# Side-chain recognition between a minibinder and a lipoyl-binding domain

The target is a lipoyl-binding domain-containing protein from the Bacteroidota/Chlorobiota group: MLEKDKTLRNFTIGGIYYKTSLTNKFKNREPYEEPNTNLVKAFIPGTIVEIKVKHGQKVLEGEPLLLLEAMKMRNIIIAPKDARIKKLWVKVNDLVSRNQLLIELY

The starting design is a minibinder of 75 residues: SREERIEAQLWRFLRRYRIYLRKLHQEQVRRLGAIMDGGGSDAQAKAVMQDFQRKQEQAKRDYEARVERYLRALQ

Predicted complex (target, then binder):
């Protein structure tokens, strides 16, 4: 059964959300690039503008987690894999440093 | 059924789109890291962020166009 309304809306914000029941045959392959994908860190210093997720929330690979503003540009921090949000270490308006832990996954 | 095949094709495209976005993000992180570690300027870092933004916006437009075609095909 197609869950058309919510899935399509999430695609307009630069991220992806979809129901996993339709993708059983197309499970994500293991990412081989990042040594510890459970720790989501800031890749540039900036300010947290928006947090899009909550503790315990399921997220999919590529789904936007938060917006980090640097040099007046909004940078989308994405989920590196299918996971759940274990802990949010930051709040909106926090000033963060490069490599600062933002979100922990499990 | 034919509708299930079309839907499966859309979901395979969506998976490729998500993987592409993740790879763009990883490349941005890598290039920004190299600039900062090598003593590069804010202008160089901003250029990398602008390049990523343009690529993400182009991918989003392509994605939205594909989804629209899929929805019209089902109606």
């Amino acid at each position: 059964m197609l869950e058309k309304d919510k899935t399509l809306r999430n695609f307009t914000i630069g991220g992806i959300y979809y129901k996993t029941s339709l993708t059983n045959k197309f499970k994500n392959r293991e990412p081989y690039e990042e040594p510890n994908t459970n720790l989501v860190k800031a890749f540039i210093p900036g300010t947290i503008v928006e947090i899009k997720v909550k503790h315990g929330q399921k997220v999919l690979e590529g789904e936007p987690l938060l917006l980090l503003e640097a040099m007046k540009m909004r940078n989308i921090i994405i989920a590196p894999k299918d996971a759940r949000i274990k802990k949010l270490w930051v709040k909106v308006n926090d000033l963060v440093s490069r490599n600062q832990l933002l979100i922990e996954l499990y | 059924s034919r509708e299930e095949r079309i839907e499966a094709q859309l979901w395979r495209f969506l998976r490729r789109y998500r993987i592409y976005l993740r790879k763009l993000h990883q490349e941005q992180v890598r290039r920004l890291g190299a600039i900062m570690d090598g003593g590069g300027s804010d202008a160089q870092a901003k250029a990398v962020m602008q390049d990523f933004q343009r690529k993400q916006e182009q991918a989003k437009r392509d994605y939205e166009a594909r989804v629209e075609r899929y929805l019209r095909a089902l109606q």

The site combines strands and loops. The target offers a hydrophobic surface formed by F43, I44, I77 and I78, together with two methionines, M71 and M73. Its charged groups include acidic E61, E63 and D82 and basic R98. Binder helix 1 runs from the acidic region across target F43, while helix 2 covers the methionines.

Every structure here is computed, and every verdict on binding comes from assessing a modelled interface rather than from a measurement. Each candidate carries substitutions in the binder and is compared with its parent, the best design up to that point.

## I19→R

I19→R gives a large predicted gain. The isoleucine, on helix 1, only grazes target E61, whereas arginine forms a salt bridge with it. The binder also resettles: its R15 pairs with target D82 and its R18 meets target G62 and E63, while contacts with target F11 and T12 lapse. A positive charge appears to suit this acidic region. The candidate becomes the parent.

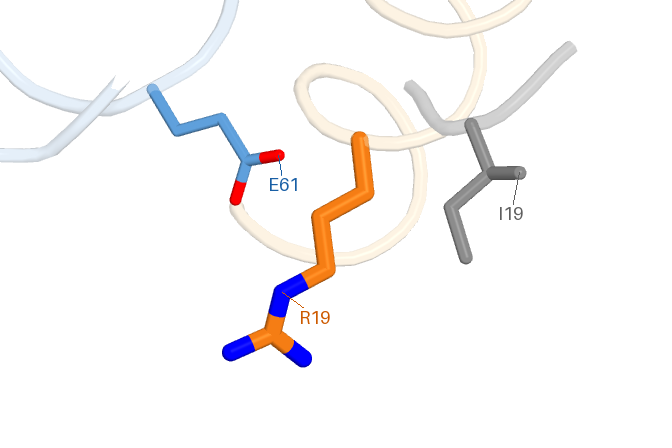
I19→R beside target E61, with the old side chain in gray, the new one in orange and the target in blue. Only one of the repeated predictions is pictured each time, with dashes for its possible hydrogen bonds; the text follows the consensus of the predictions, so the two can differ.

## R18→K

With R18→K, the design is predicted to bind far more weakly. Arginine lies against target G62 and E63, but lysine meets target E61 instead. Binder R19 loses its salt bridge, and binder R22 loses its contact with target I78 and its hydrogen bond to the backbone of target P80. Since the charge is unchanged, arginine's reach or flat guanidinium group probably matters.

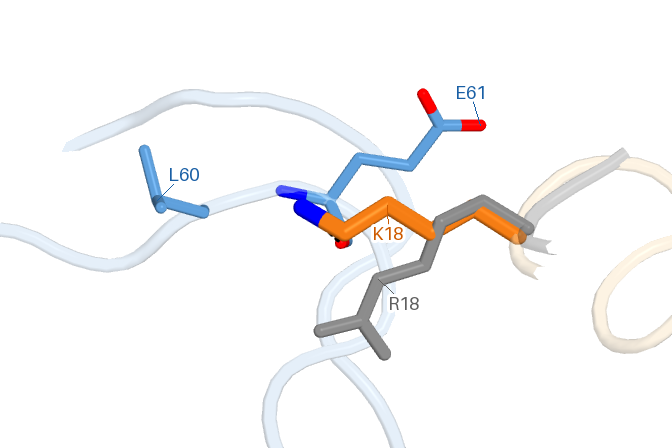
R18→K near target L60 and E61, with the old binder superimposed on the new pose.

## V29→I

V29→I leaves the ranking essentially unchanged. Both side chains rest on target F43 from helix 1, and although the binder adjusts its position, the extra carbon finds no new partner. Valine is retained.

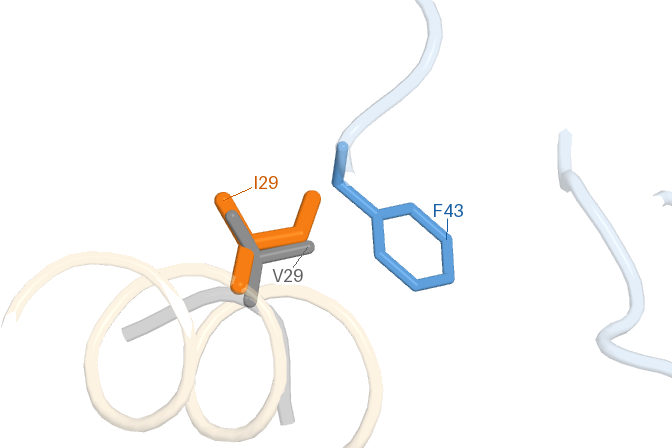
V29→I next to target F43.

## H25→T

The predicted effect of H25→T is negative. This helix 1 histidine touches target F43, I77 and I78 and hydrogen-bonds to the backbone of target I76. Threonine keeps only the I78 contact, and the salt bridge from binder R19 also disappears. A short, branched side chain seems unable to supply the ring's combination of packing and hydrogen bonding, and histidine stays.

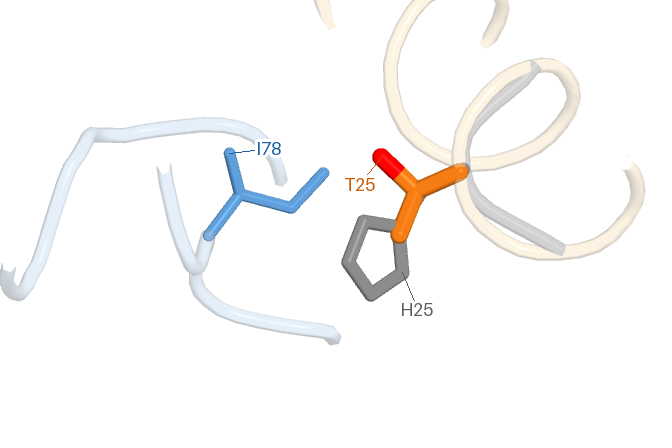
H25→T beside target I78, with the old binder overlaid on the new pose.

## L32→F

L32→F ranks lower than the parent. Leucine, on helix 1, contacts target F43, and phenylalanine extends to target I44 and M71 as well. However, binder M36 leaves target I44 and R98, and binder Q28 loses its hydrogen bond to target N75. The larger ring may win its contacts by displacing well-placed neighbours.

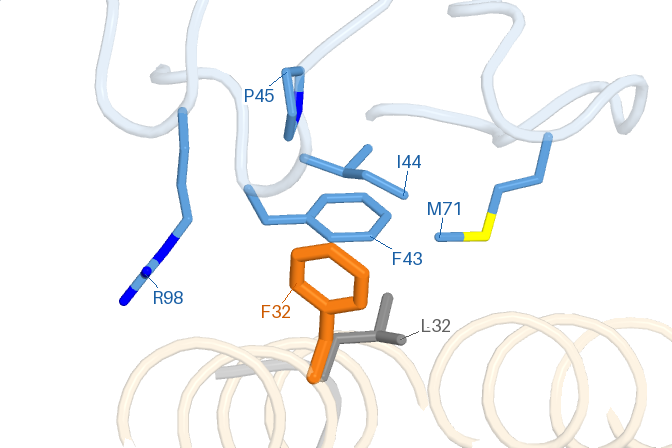
L32→F among target F43, I44, P45, M71 and R98.

## R15→L, L21→G, R22→E and H25→N

Together, R15→L, L21→G, R22→E and H25→N produce a large predicted loss. Helix 1 gives up the salt bridges from its R15 to target D82 and from its R19 and R22 to target E61. Asparagine at 25 retains only target I78, and position 21 remains peripheral. Glutamate at 22 may be repelled by the acidic loop and glycine may loosen the helix, but their effects cannot be separated.

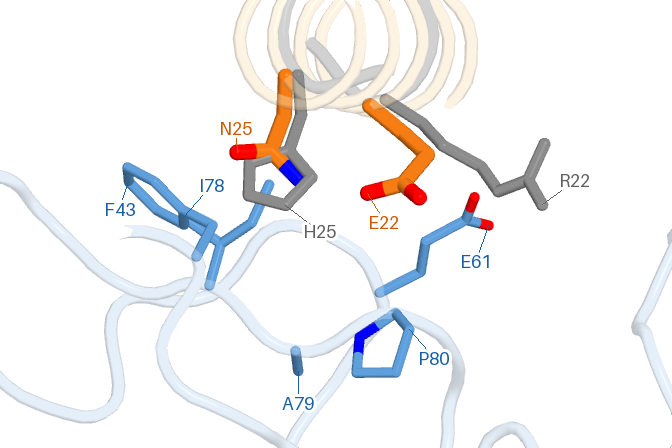
R22→E and H25→N with target F43, E61, I78, A79 and P80, the old binder aligned to the new pose.

## R19→N, R30→L, M36→F and Q56→Y

The candidate carrying R19→N, R30→L, M36→F and Q56→Y ranks far lower. Phenylalanine at 36 adds target P45, tyrosine at 56 settles against target I76, and position 30 has no stable partner in either form. Asparagine at 19, however, loses the salt bridge to target E61, and binder R18 leaves target G62 and E63 to replace binder R15 at target D82. The added packing plausibly fails to offset this disturbed charge network.

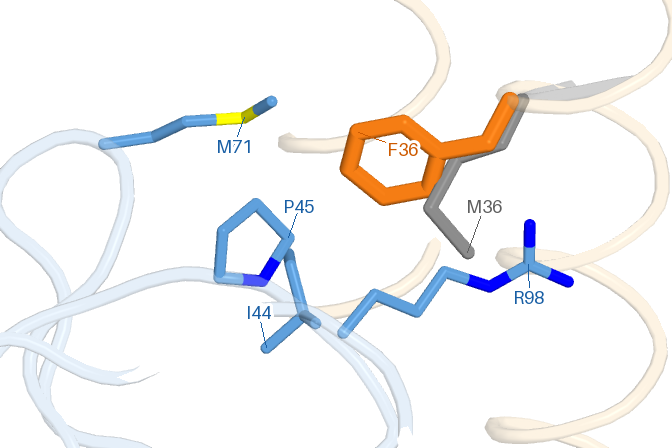
M36→F with target I44, P45, M71 and R98, the old binder superimposed on the new pose.

## A45→L

With A45→L, the design is predicted to bind more tightly. This helix 2 position contacts target M71 before and after, but leucine probably covers the flexible, nonpolar methionine more fully. The binder also moves, bringing its E7 against target F11, so the benefit may not be wholly local. The new parent carries both I19→R and A45→L.

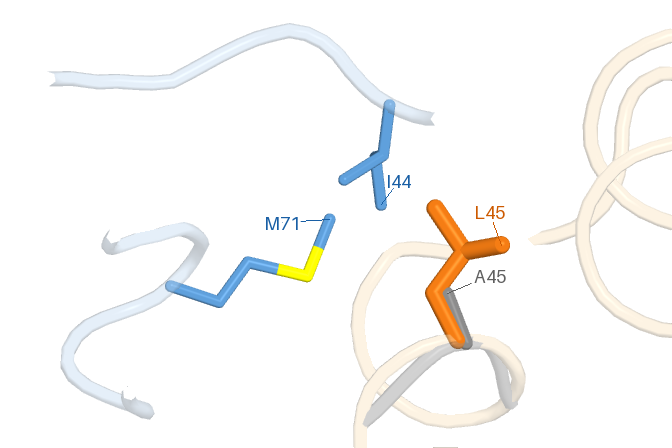
A45→L near target I44 and M71, with the old binder overlaid on the new pose.

## L10→M, R15→F, L21→V and M49→A

Combining L10→M, R15→F, L21→V and M49→A has a negative predicted effect. Methionine at 49 spans target A70, M71, M73 and N75, whereas alanine reaches only M73, probably leaving a gap under helix 2. Position 10 also loses target F11 and I13. Phenylalanine at 15 removes a positive charge close to target R29, and position 21 stays marginal. Lost packing may outweigh any electrostatic relief, although no substitution is tested alone.

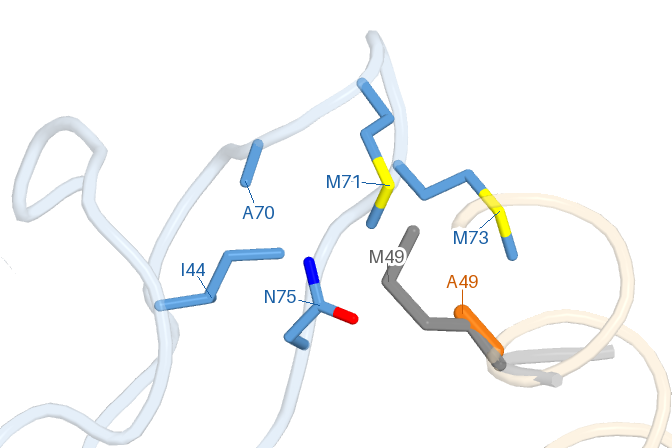
M49→A with target I44, A70, M71, M73 and N75.

## R66→E

R66→E is neutral in the prediction. Neither residue at this helix 2 position makes a lasting contact with the target, which may explain why reversing the charge is tolerated. A new contact between binder L71 and target Y18 brings no evident advantage, and the parent stands.

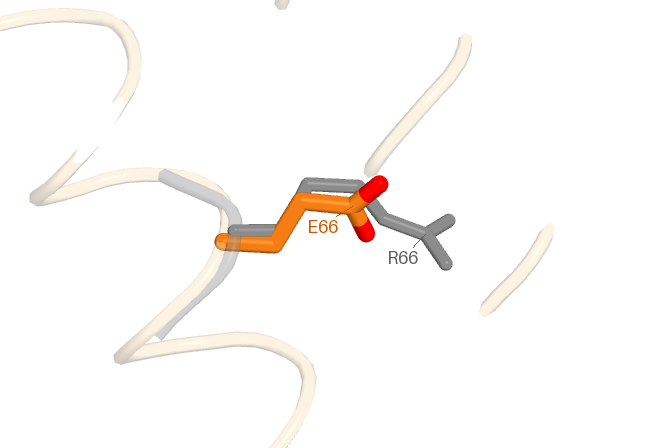
R66→E, with no target residue near enough to be drawn.

## E7→S, Y17→M, R18→P and M36→D

A large predicted loss follows E7→S, Y17→M, R18→P and M36→D. In the parent, binder E7 touches target F11 and I13, binder R18 pairs with target E63, and binder M36 lies against target I44 and R98. Position 17 has no regular partner. The candidate cannot be placed reliably on the target, so its contacts offer no explanation. On general grounds, proline could disrupt helix 1 and aspartate is a poor match for an isoleucine.

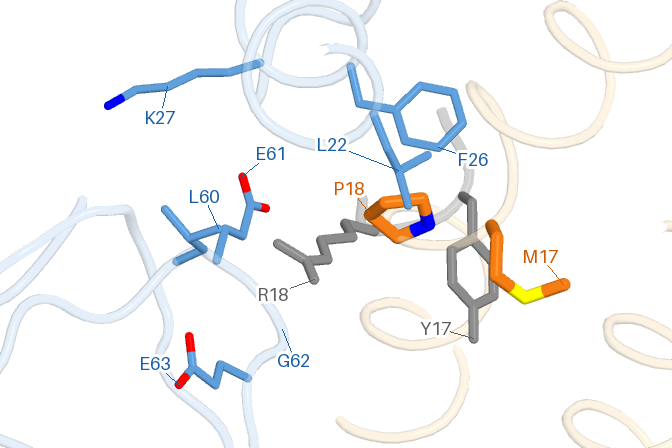
R18→P and Y17→M with target L22, F26, K27, L60, E61, G62 and E63.

## L14→N, Q50→V, F52→I and Q53→I

The joint predicted effect of L14→N, Q50→V, F52→I and Q53→I is positive. Valine at 50 keeps the contact with target M73, and isoleucine at 53 now sits against that methionine, which glutamine only brushes. The new residues at 14 and 52 have no consistent target partner. Binder R18 exchanges target E63 for target L60 and a hydrogen bond to the backbone of target E61. A more hydrophobic surround for the methionine is a plausible cause, but the gain belongs to the set. All four substitutions pass into the parent.

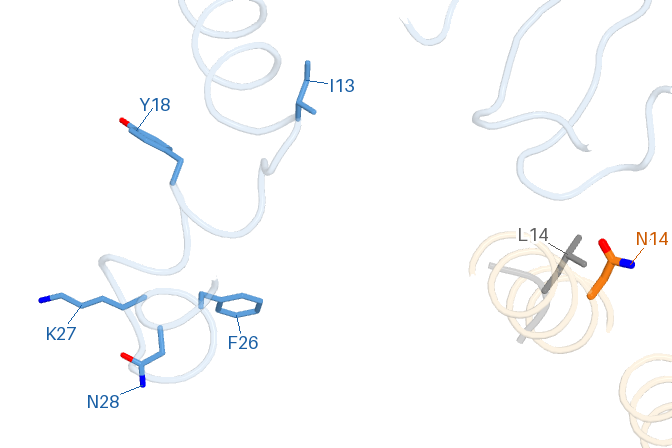
L14→N with target I13, Y18, F26, K27 and N28.

## R22→Y, D37→R, M49→L and Q56→G

With R22→Y, D37→R, M49→L and Q56→G, binding is predicted to be much weaker. Tyrosine at 22 keeps target I78 but neither of arginine's polar links, and binder R19 also parts from target E61. Reversing the charge at 37 removes the salt bridge to target R98. Leucine at 49 reaches only the two target methionines, and glycine at 56 gives up a faint contact with target I76. The lost ion pairs are likely contributors.

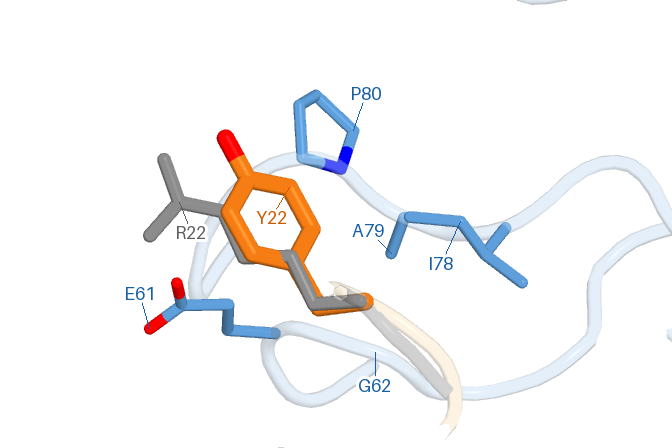
R22→Y with target E61, G62, I78, A79 and P80, the old binder aligned to the new pose.

## V50→L

V50→L ranks about level with the parent. Either residue contacts target M73, and the binder holds its position while its K46 picks up target M71. Extra bulk at 50 seems unnecessary, and valine remains.

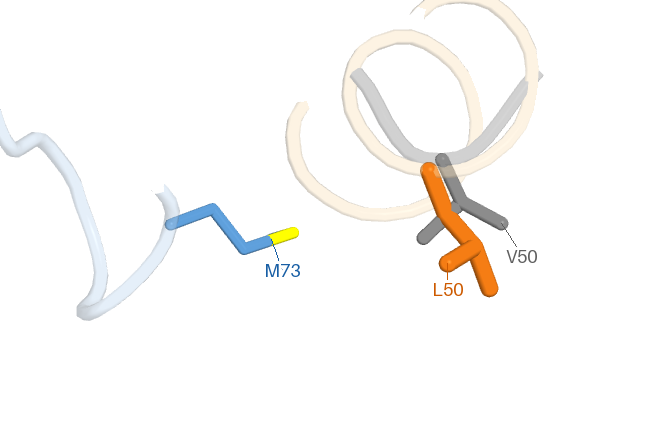
V50→L beside target M73.

## L21→H, R22→M, M36→E and K46→I

L21→H, R22→M, M36→E and K46→I together have a strongly negative predicted effect. Methionine at 22 still lies along target E61, I78 and P80, but lacks arginine's salt bridge and backbone hydrogen bond. Glutamate at 36 loses target I44 and only skims target R98, despite their opposite charges. Isoleucine at 46 adds target M71, and position 21 stays at the rim. The pattern suggests that 22 needs its polar tip and 36 its nonpolar surface, though neither is isolated here.

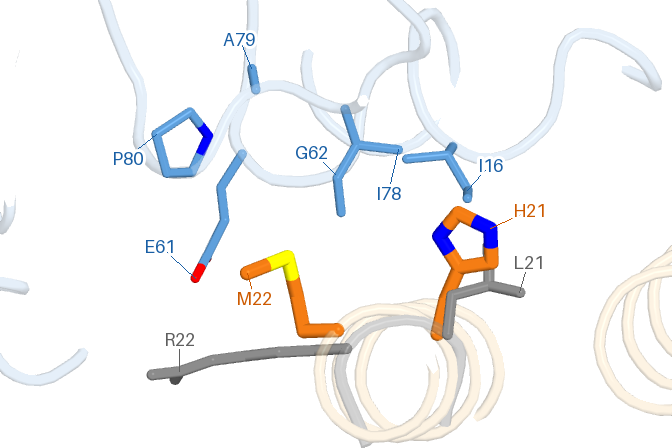
R22→M and L21→H with target I16, E61, G62, I78, A79 and P80, the old binder overlaid on the new pose.

## R18→K in the current parent

R18→K, made in the current parent, gives a predicted loss. Lysine contacts target E61, G62 and E63, but gives up target L60 and the hydrogen bond to the E61 backbone. Binder R19 again loses its salt bridge, and binder H25 separates from target I77. In both backgrounds, arginine at 18 appears to help hold its neighbours in register, and it is kept.

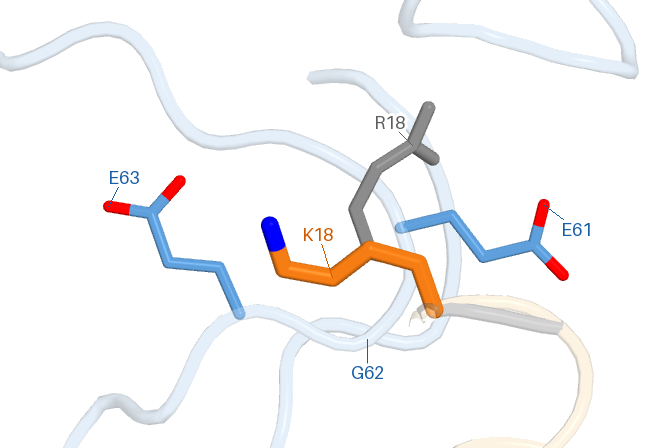
R18→K near target E61, G62 and E63, with the old binder superimposed on the new pose.

## The resulting design

The best design overall carries L14→N, I19→R, A45→L, Q50→V, F52→I and Q53→I: SREERIEAQLWRFNRRYRRYLRKLHQEQVRRLGAIMDGGGSDAQLKAVMVDIIRKQEQAKRDYEARVERYLRALQ

It ranks far higher than the starting design, and its interface is predicted with confidence.

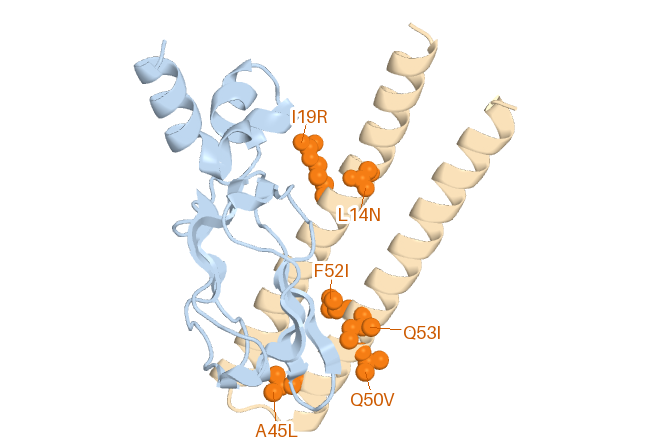
The whole final complex, with the target in pale blue, the binder in pale orange and side chains that differ from the start as orange spheres.

## What this target wants from a binder

The predictions favor arginines at binder positions 18, 19 and 22, facing the acidic loop around target E61 and supplying salt bridges and hydrogen bonds to the backbone. Single substitutions support 18 and 19, while the evidence for 22 comes from combinations.

Further along helix 1, they favor histidine at 25 and moderately sized aliphatic residues over target F43: valine or isoleucine at 29 and leucine at 32. The best design also keeps Q28 hydrogen-bonded to target N75, M36 against target I44 and D37 paired with target R98.

On helix 2, the models prefer a nonpolar cover for target M71 and M73. Leucine at 45 helps on its own, while methionine at 49, valine at 50 and isoleucine at 53 are supported only by grouped changes.

The predictions argue against lysine at 18, threonine at 25 and phenylalanine at 32. Less directly, they disfavor acidic residues at 22 or 36, and proline or glycine within the contacting helices. Added packing is not expected to help when it costs the polar links that appear to position helix 1.